Walking a three-helix minibinder across a histidine phosphatase, one substitution at a time

The target is a histidine phosphatase family protein from Rheinheimera, and the sequence shown may be only one domain of it. Enzymes of this family use a histidine in their active site to handle phosphate groups.

Target sequence: MKKLIVLLSVATCLQLQAWPQQIVVVRHAEKQPGSPDPELSLCGQQQALAMAALVPKPVSQVWHTGLNRTRQTAELMASDWPDARLATYPAADFSALMTALQQTEKNSLIVGHSNTVPDLLRQLSAQAAPELTEQDYGQVFILERQNQSYQWRMAAVQPAVLCQKKP

The binder is a small helical protein of 87 residues. Starting binder sequence: SAAERMAEARRRLDRLLRKYVRLADAERFMADLRRLAALLGDAGPEFFAQGMALFRARLRVRPREEREAFRAKLSPEERAEYDRRFM

In silico complex, binder last:
């Protein structure tokens, strides 16, 4: 009785500290102009596919902020990951997202915004967070677990014919 | 100009992706996509490849999205029955 209770308590505590081996963080792909909640442009749809191709390991949990641009980026990236589940998180408050990440070993994708991606990286890693500019679409931040923290690297999609040329 | 032809081809590709949404549409989509790509000179092969990749990806997204939208409209009892039969 007492030995079984102690073993169950230890197993429960260990599971509360389960972090994913891989976390991927991206900004949403290129959006159409002129709407409060714009959809992705055709270029942005291609960017989402290209970003997914840069992800080294399949993802089974995907987070987005519920806006069309983050949702569509998430859906297209996950189109090759049949076990992926999509959920929302508030752009202004990552606390529930961070708690969910602490409680899972599932490789995860987080789709955010230019102003929130650096904050997410600061919370997950001791590395200096990048500053994202408006022209930095297609950057994929790949975080690999190193003990109790993450080390990240950045990969970027190549220019594509479906992407709009700007003056 | 080449830029105007590419912009028009992108608009037409967007229309094709909205028109052809099922696997059964694949041959018609491919044929129409080839016609668009043929107008683009050296950019044609990449345009075709990217158009086909989008068609395939949207097939995977669309069936899941449609199933989830249908399921979301069910009552809790209906949803449980749906999950038993189709999950």
């Amino acid at each position: 009785m007492k030995k079984l209770i102690v073993l169950l308590s230890v197993a429960t505590c260990l599971q509360l500290q389960a972090w994913p081996q891989q976390i991927v963080v991206v900004r949403h792909a290129e959006k159409q102009p002129g709407s409060p909640d714009p959809e992705l442009s055709l270029c942005g749809q291609q960017q989402a596919l290209a970003m997914a191709a840069l992800v080294p390991k399949p993802v089974s949990q995907v987070w987005h902020t519920g806006l069309n641009r983050t949702r569509q980026t998430a859906e297209l990236m996950a189109s090759d990951w049949p076990d992926a589940r999509l959920a929302t998180y508030p752009a202004a408050d990552f606390s529930a997202l961070m708690t969910a990440l602490q409680q899972t070993e599932k490789n995860s994708l987080i789709v955010g915004h230019s102003n929130t991606v650096p904050d997410l990286l600061r919370q997950l890693s001791a590395q200096a967070a990048p500053e994202l500019t408006e022209q930095d679409y297609g950057q994929v931040f790949i975080l690999e677990r190193q003990n109790q923290s993450y080390q990240w690297r950045m990969a970027a999609v190549q220019p594509a014919v479906l992407c709009q040329k700007k003056p | 100009s080449a830029a105007e032809r590419m912009a028009e081809a992108r608009r037409r590709l967007d229309r094709l992706l909205r028109k052809y949404v099922r696997l059964a549409d694949a041959e018609r989509f491919m044929a129409d996509l080839r016609r668009l790509a043929a107008l683009l000179g050296d950019a044609g092969p990449e345009f075709f490849a990217q158009g086909m990749a989008l068609f395939r990806a949207r097939l995977r997204v669309r069936p899941r999205e449609e199933r989830e939208a249908f399921r979301a409209k069910l009552s809790p009892e209906e949803r449980a029955e749906y999950d038993r039969r189709f999950m």

Every structure and every verdict on binding described here was computed, and none was measured in a laboratory.

The binder met the target mainly through its first and third helices. At one end of the site, the target's Leu42, Val161 and Leu162 formed a greasy patch, covered by the binder's Arg10, Leu13 and Phe47. Nearby, the binder's Gln50 hydrogen-bonded to the backbone of the target's Leu162, and its Leu54 and Ala57 lay against the target's Leu49. Further along, the surface became more polar. There the binder's Arg58 hydrogen-bonded to the target's Gln45, its Arg60 formed a salt bridge with Asp80, and its Val61 sat against Glu75 and Leu76. The binder's Glu65 paired with the target's Arg71 but also lay close to the like-charged Glu75. This starting binder was the first working design.

The first trial was Glu46→Leu. Glu46 sat near the start of the binder's third helix, where it rested against the target's Val161. With Glu46→Leu applied, binding to the target was presumably much reduced, and the working design stayed as it was. Leu46 still touched Val161, so a lost contact does not account for the result. The likelier cause is the exchange of a charged side chain for a greasy one at this spot.

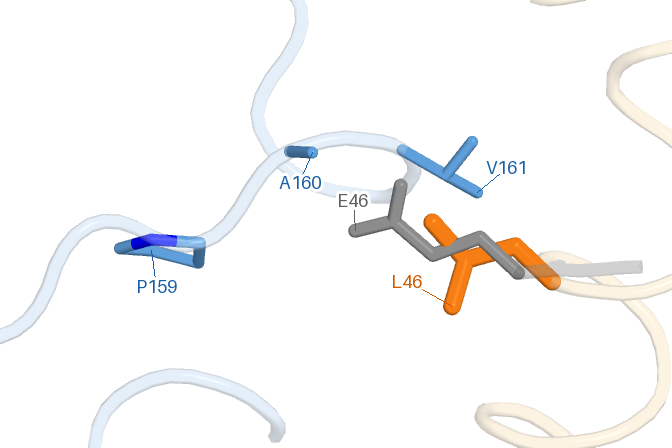
Glu46→Leu beside the target's Pro159, Ala160 and Val161, with the old side chain in gray, the new one in orange and the target's residues in blue. Each close-up shows one of several predicted models, with close polar atoms joined by dashes; a bond that most other predictions lack is treated as absent in the text.

The second trial, again on the starting binder, was Arg64→Tyr. Arg64 lay on the third helix and made only light contact with the target's Ala78, Trp81, Pro82 and Leu86. Following Arg64→Tyr, the target was predicted to be bound about as well as by the working design, which was kept. Tyr64 held no lasting contact with the target. Arg64 had contributed little in the starting model, which probably explains why its loss cost so little.

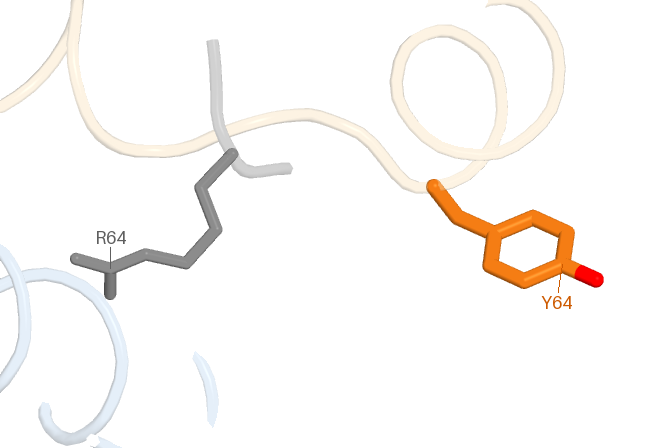
Arg64→Tyr, with the old binder laid onto the new pose and no target residue close enough to be drawn.

The third trial was Val61→Arg. Val61, in the middle of the third helix, was in contact with the target's Glu75 and Leu76. The predicted change in binding for Val61→Arg was a large decrease, so the substitution was dropped. Arg61 made no lasting contact with the target, even though the acidic Glu75 had been within reach of the old side chain. A long, charged side chain probably fitted poorly where a compact, greasy one had been.

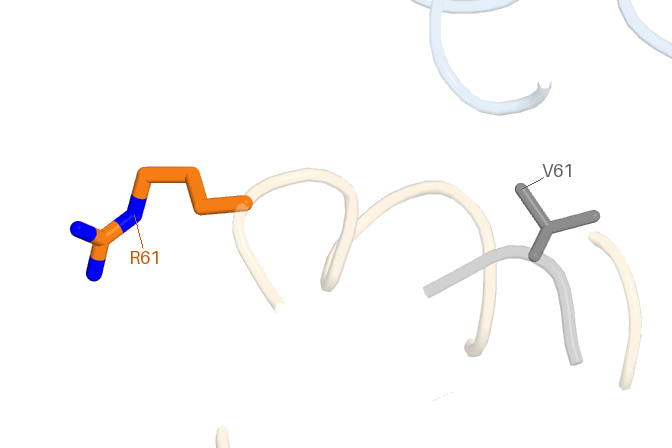
Val61→Arg, with the old binder laid onto the new pose and no target residue close enough to be drawn.

The fourth trial was Arg60→Ser. Arg60 lay against the target's Ser79 and formed a salt bridge with Asp80. In the Arg60→Ser variant, the binder's hold on the target was predicted to be weaker, and the working design did not change. Ser60 only grazed Ser79 and no longer reached Asp80. Serine is short and uncharged, so the lost salt bridge is the likely reason.

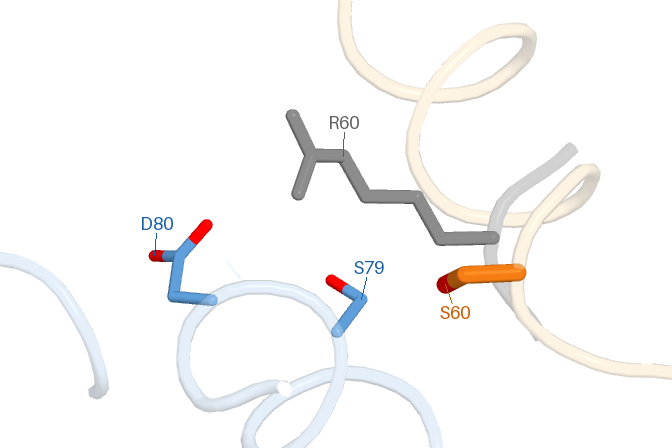
Arg60→Ser beside the target's Ser79 and Asp80.

The fifth trial returned to position 46 with Glu46→Ile, where the glutamate of the working design still touched the target's Val161. With Glu46→Ile applied, binding was presumably much reduced, and the working design stood. Ile46 kept the contact with Val161, while the binder's Gln50 lost its hydrogen bond to the backbone of Leu162. That bond had survived in the leucine variant, so it cannot explain both results. What the two variants shared was the loss of glutamate's charge and polarity.

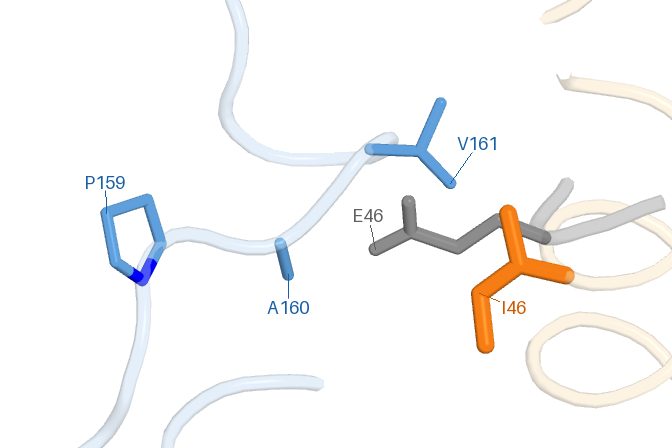
Glu46→Ile beside the target's Pro159, Ala160 and Val161.

The sixth trial was Arg10→Met. Arg10, on the first helix, lay over the target's Leu42 and Leu162 and hydrogen-bonded to the backbone of Val161. Following Arg10→Met, the target was predicted to be bound about as well as by the working design, which was retained. Met10 gave up the hydrogen bond but still covered Leu42 and Leu162. Methionine is long and greasy, and keeping that cover may have offset the lost bond.

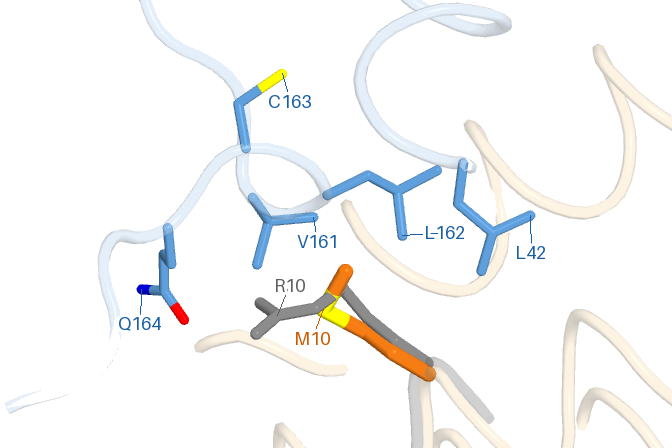
Arg10→Met beside the target's Leu42, Val161, Leu162, Cys163 and Gln164.

The seventh trial was Val61→Met, at the position where valine met the target's Glu75 and Leu76. The predicted change in binding for Val61→Met was essentially none, and valine stayed in the working design. Met61 touched the same two residues. Unlike arginine, methionine is uncharged and greasy, which probably suited the neighboring Leu76.

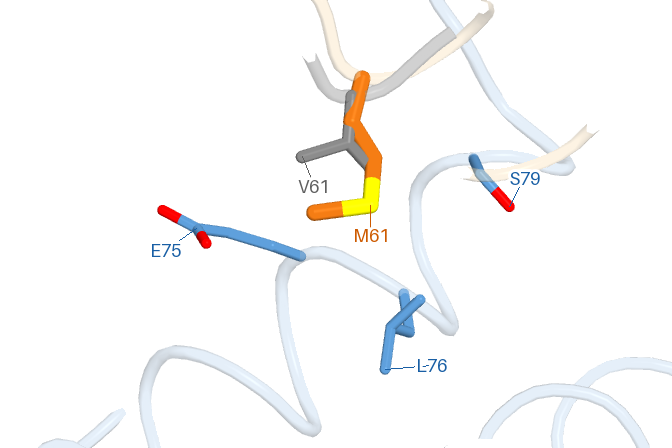
Val61→Met beside the target's Glu75, Leu76 and Ser79.

The eighth trial was Glu65→Arg, further along the third helix. Glu65 formed a salt bridge with the target's Arg71 while sitting near Glu75, which carries the same charge. In the Glu65→Arg variant, the binder's hold on the target was predicted to be stronger, so this variant became the new working design. The pairing had reversed: Arg65 now bridged to Glu75 and sat near the like-charged Arg71. One attraction and one repulsion were present both before and after, so the contacts alone do not show clearly why the new arrangement scored better. The bridge to Glu75 may simply have been the more favorable of the two.

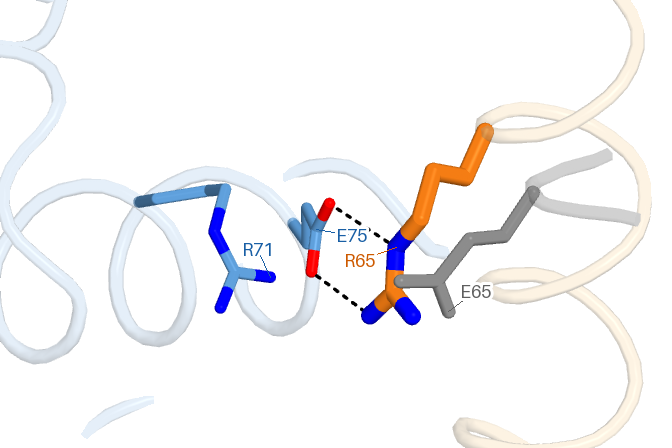
Glu65→Arg beside the target's Arg71 and Glu75.

The ninth trial, now on the design carrying Arg65, was Leu13→Met. Leu13, on the first helix, covered the target's Leu42 and Leu162. With Leu13→Met applied, binding was presumably maintained, and the working design kept its leucine. Met13 touched the same two residues. Both side chains are greasy and similar in size, which probably made them interchangeable here.

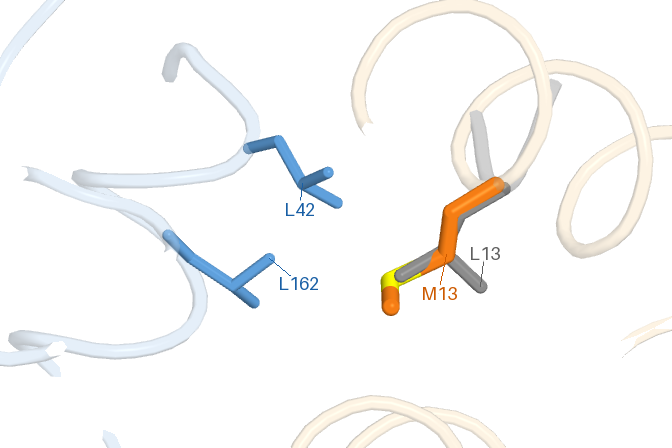
Leu13→Met beside the target's Leu42 and Leu162.

The tenth trial was Met87→Tyr, at the last residue of the binder. Met87 lay in a loop against the target's Arg85. Following Met87→Tyr, the target was predicted to be bound about as well as by the working design, which was left alone. Tyr87 kept the contact with Arg85, so one large side chain had probably stood in for another.

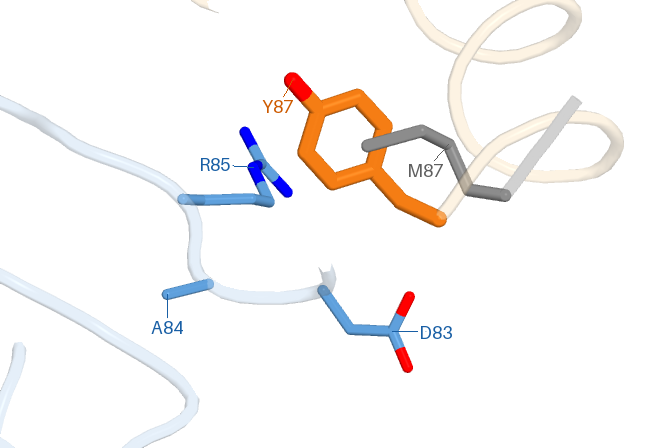
Met87→Tyr beside the target's Asp83, Ala84 and Arg85.

The eleventh trial was Met87→Leu, at the same terminal residue, where methionine lay against Arg85. The predicted change in binding for Met87→Leu was again close to none, and methionine remained. Leu87 only grazed Arg85. Since even this weaker contact carried no visible cost, the chain end probably contributes little.

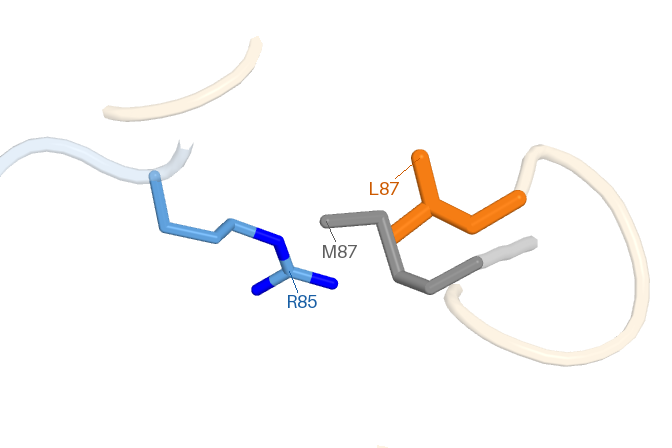
Met87→Leu beside the target's Arg85.

The twelfth trial was Val61→Ile, again where valine met the target's Glu75 and Leu76. In the Val61→Ile variant, the binder's hold on the target was predicted to be unchanged, and the working design kept valine. Ile61 touched the same pair. It is greasy like valine and only slightly larger, so the close match is unsurprising.

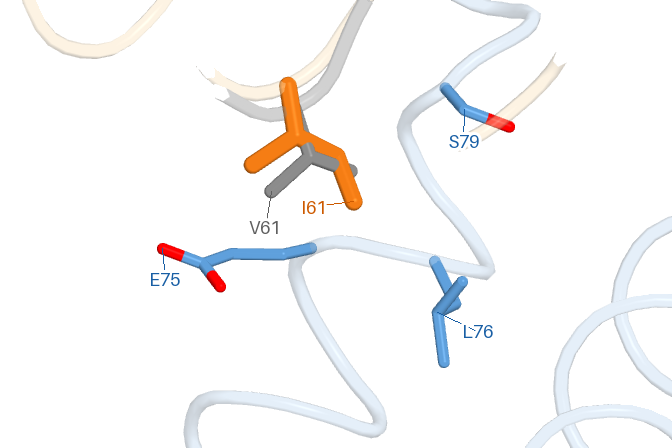
Val61→Ile beside the target's Glu75, Leu76 and Ser79.

The thirteenth trial was Glu27→Pro. Glu27 lay on the second helix and had no lasting contact with the target. With Glu27→Pro applied, binding was presumably maintained, and the working design was not altered. Pro27 made no lasting contact either. Proline often disturbs helices, but any such effect here did not show in the prediction, probably because the position lies away from the interface.

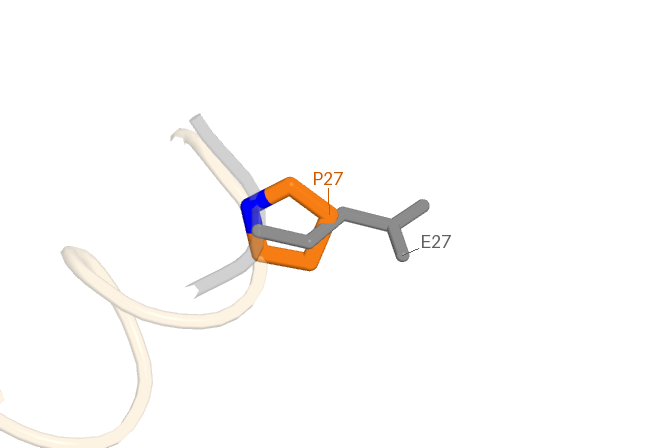
Glu27→Pro, with no target residue close enough to be drawn.

The fourteenth trial was Ala53→Ser. Ala53, on the third helix, only brushed the target's Leu49. Following Ala53→Ser, the target was predicted to be bound about as well as by the working design, which kept its alanine. Ser53 brushed Leu49 in the same way. The two side chains are both small, so little had probably changed.

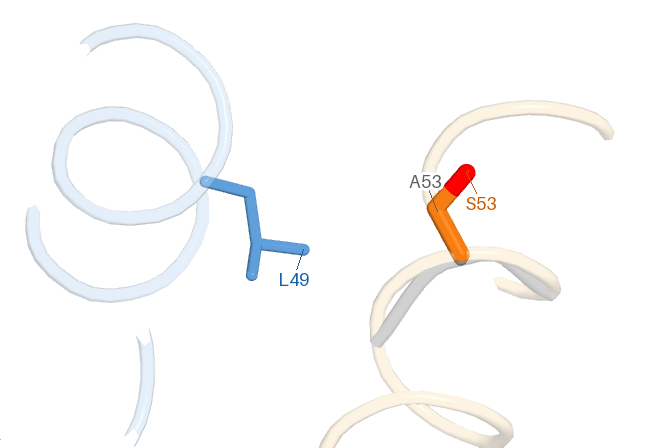
Ala53→Ser beside the target's Leu49.

The fifteenth trial was Pro63→Arg. Pro63 lay on the third helix, between the contact residues Val61 and Arg65, but made no lasting contact itself. The predicted change in binding for Pro63→Arg was an increase, and the variant became the working design. Arg63 did not settle against the target either, so the contacts do not explain the gain. One possibility is that the helix held its shape better without a proline.

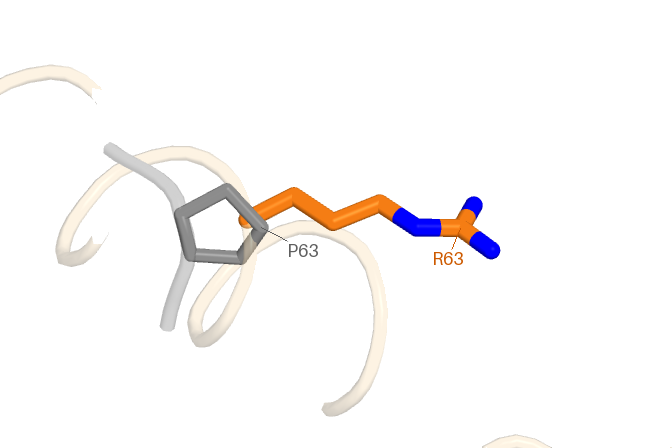
Pro63→Arg, with no target residue close enough to be drawn.

That was the last trial, and the best design overall was therefore the starting binder with Glu65→Arg/Pro63→Arg. It was predicted to bind better than the starting binder, and its modelled interface was a confident one. In the final model, the binder's Glu46 hydrogen-bonded to the backbone of the target's Val161, and its Arg64 hydrogen-bonded to the backbone of Ala78, Trp81 and Ala84.

Final binder sequence: SAAERMAEARRRLDRLLRKYVRLADAERFMADLRRLAALLGDAGPEFFAQGMALFRARLRVRRRREREAFRAKLSPEERAEYDRRFM

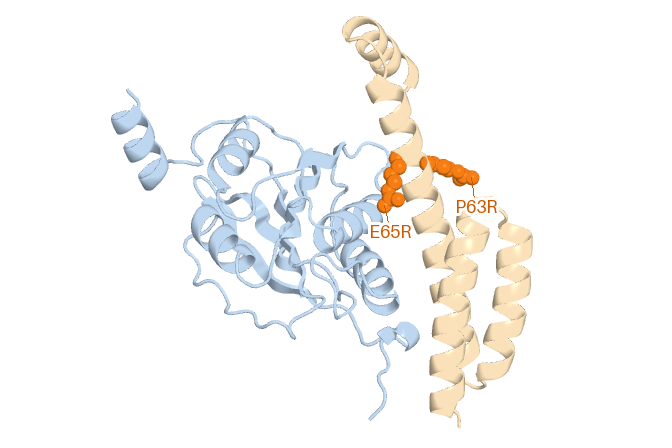
The whole final complex, with the target in pale blue, the binder in pale orange, and the side chains at positions 63 and 65 as orange spheres.

Taken together, the predictions favor a binder whose third helix carries most of the interface, with the first helix covering the greasy patch of Leu42 and Leu162. Position 13 wants a greasy side chain, and leucine and methionine served equally. Position 10 accepted arginine or methionine, both long enough to cover that patch. Position 46 favors glutamate; leucine and isoleucine were both predicted to be much worse there, despite still touching Val161. Position 60 favors arginine, which can pair with Asp80, over a short serine. Position 61 wants an uncharged, greasy side chain such as valine, isoleucine or methionine, and arginine is best avoided. At position 65, arginine facing Glu75 was favored over glutamate facing Arg71, though only that one exchange was tried. Arginine was also favored over proline at position 63, for reasons the contacts leave open. Positions 27, 53 and 87 tolerated the changes tried, as did position 64 in the starting binder, though Arg64 made more contacts in the final model and was not tested again there. Phe47, Gln50, Leu54, Ala57 and Arg58 also line the modelled interface, but none was varied, so their importance remains an expectation.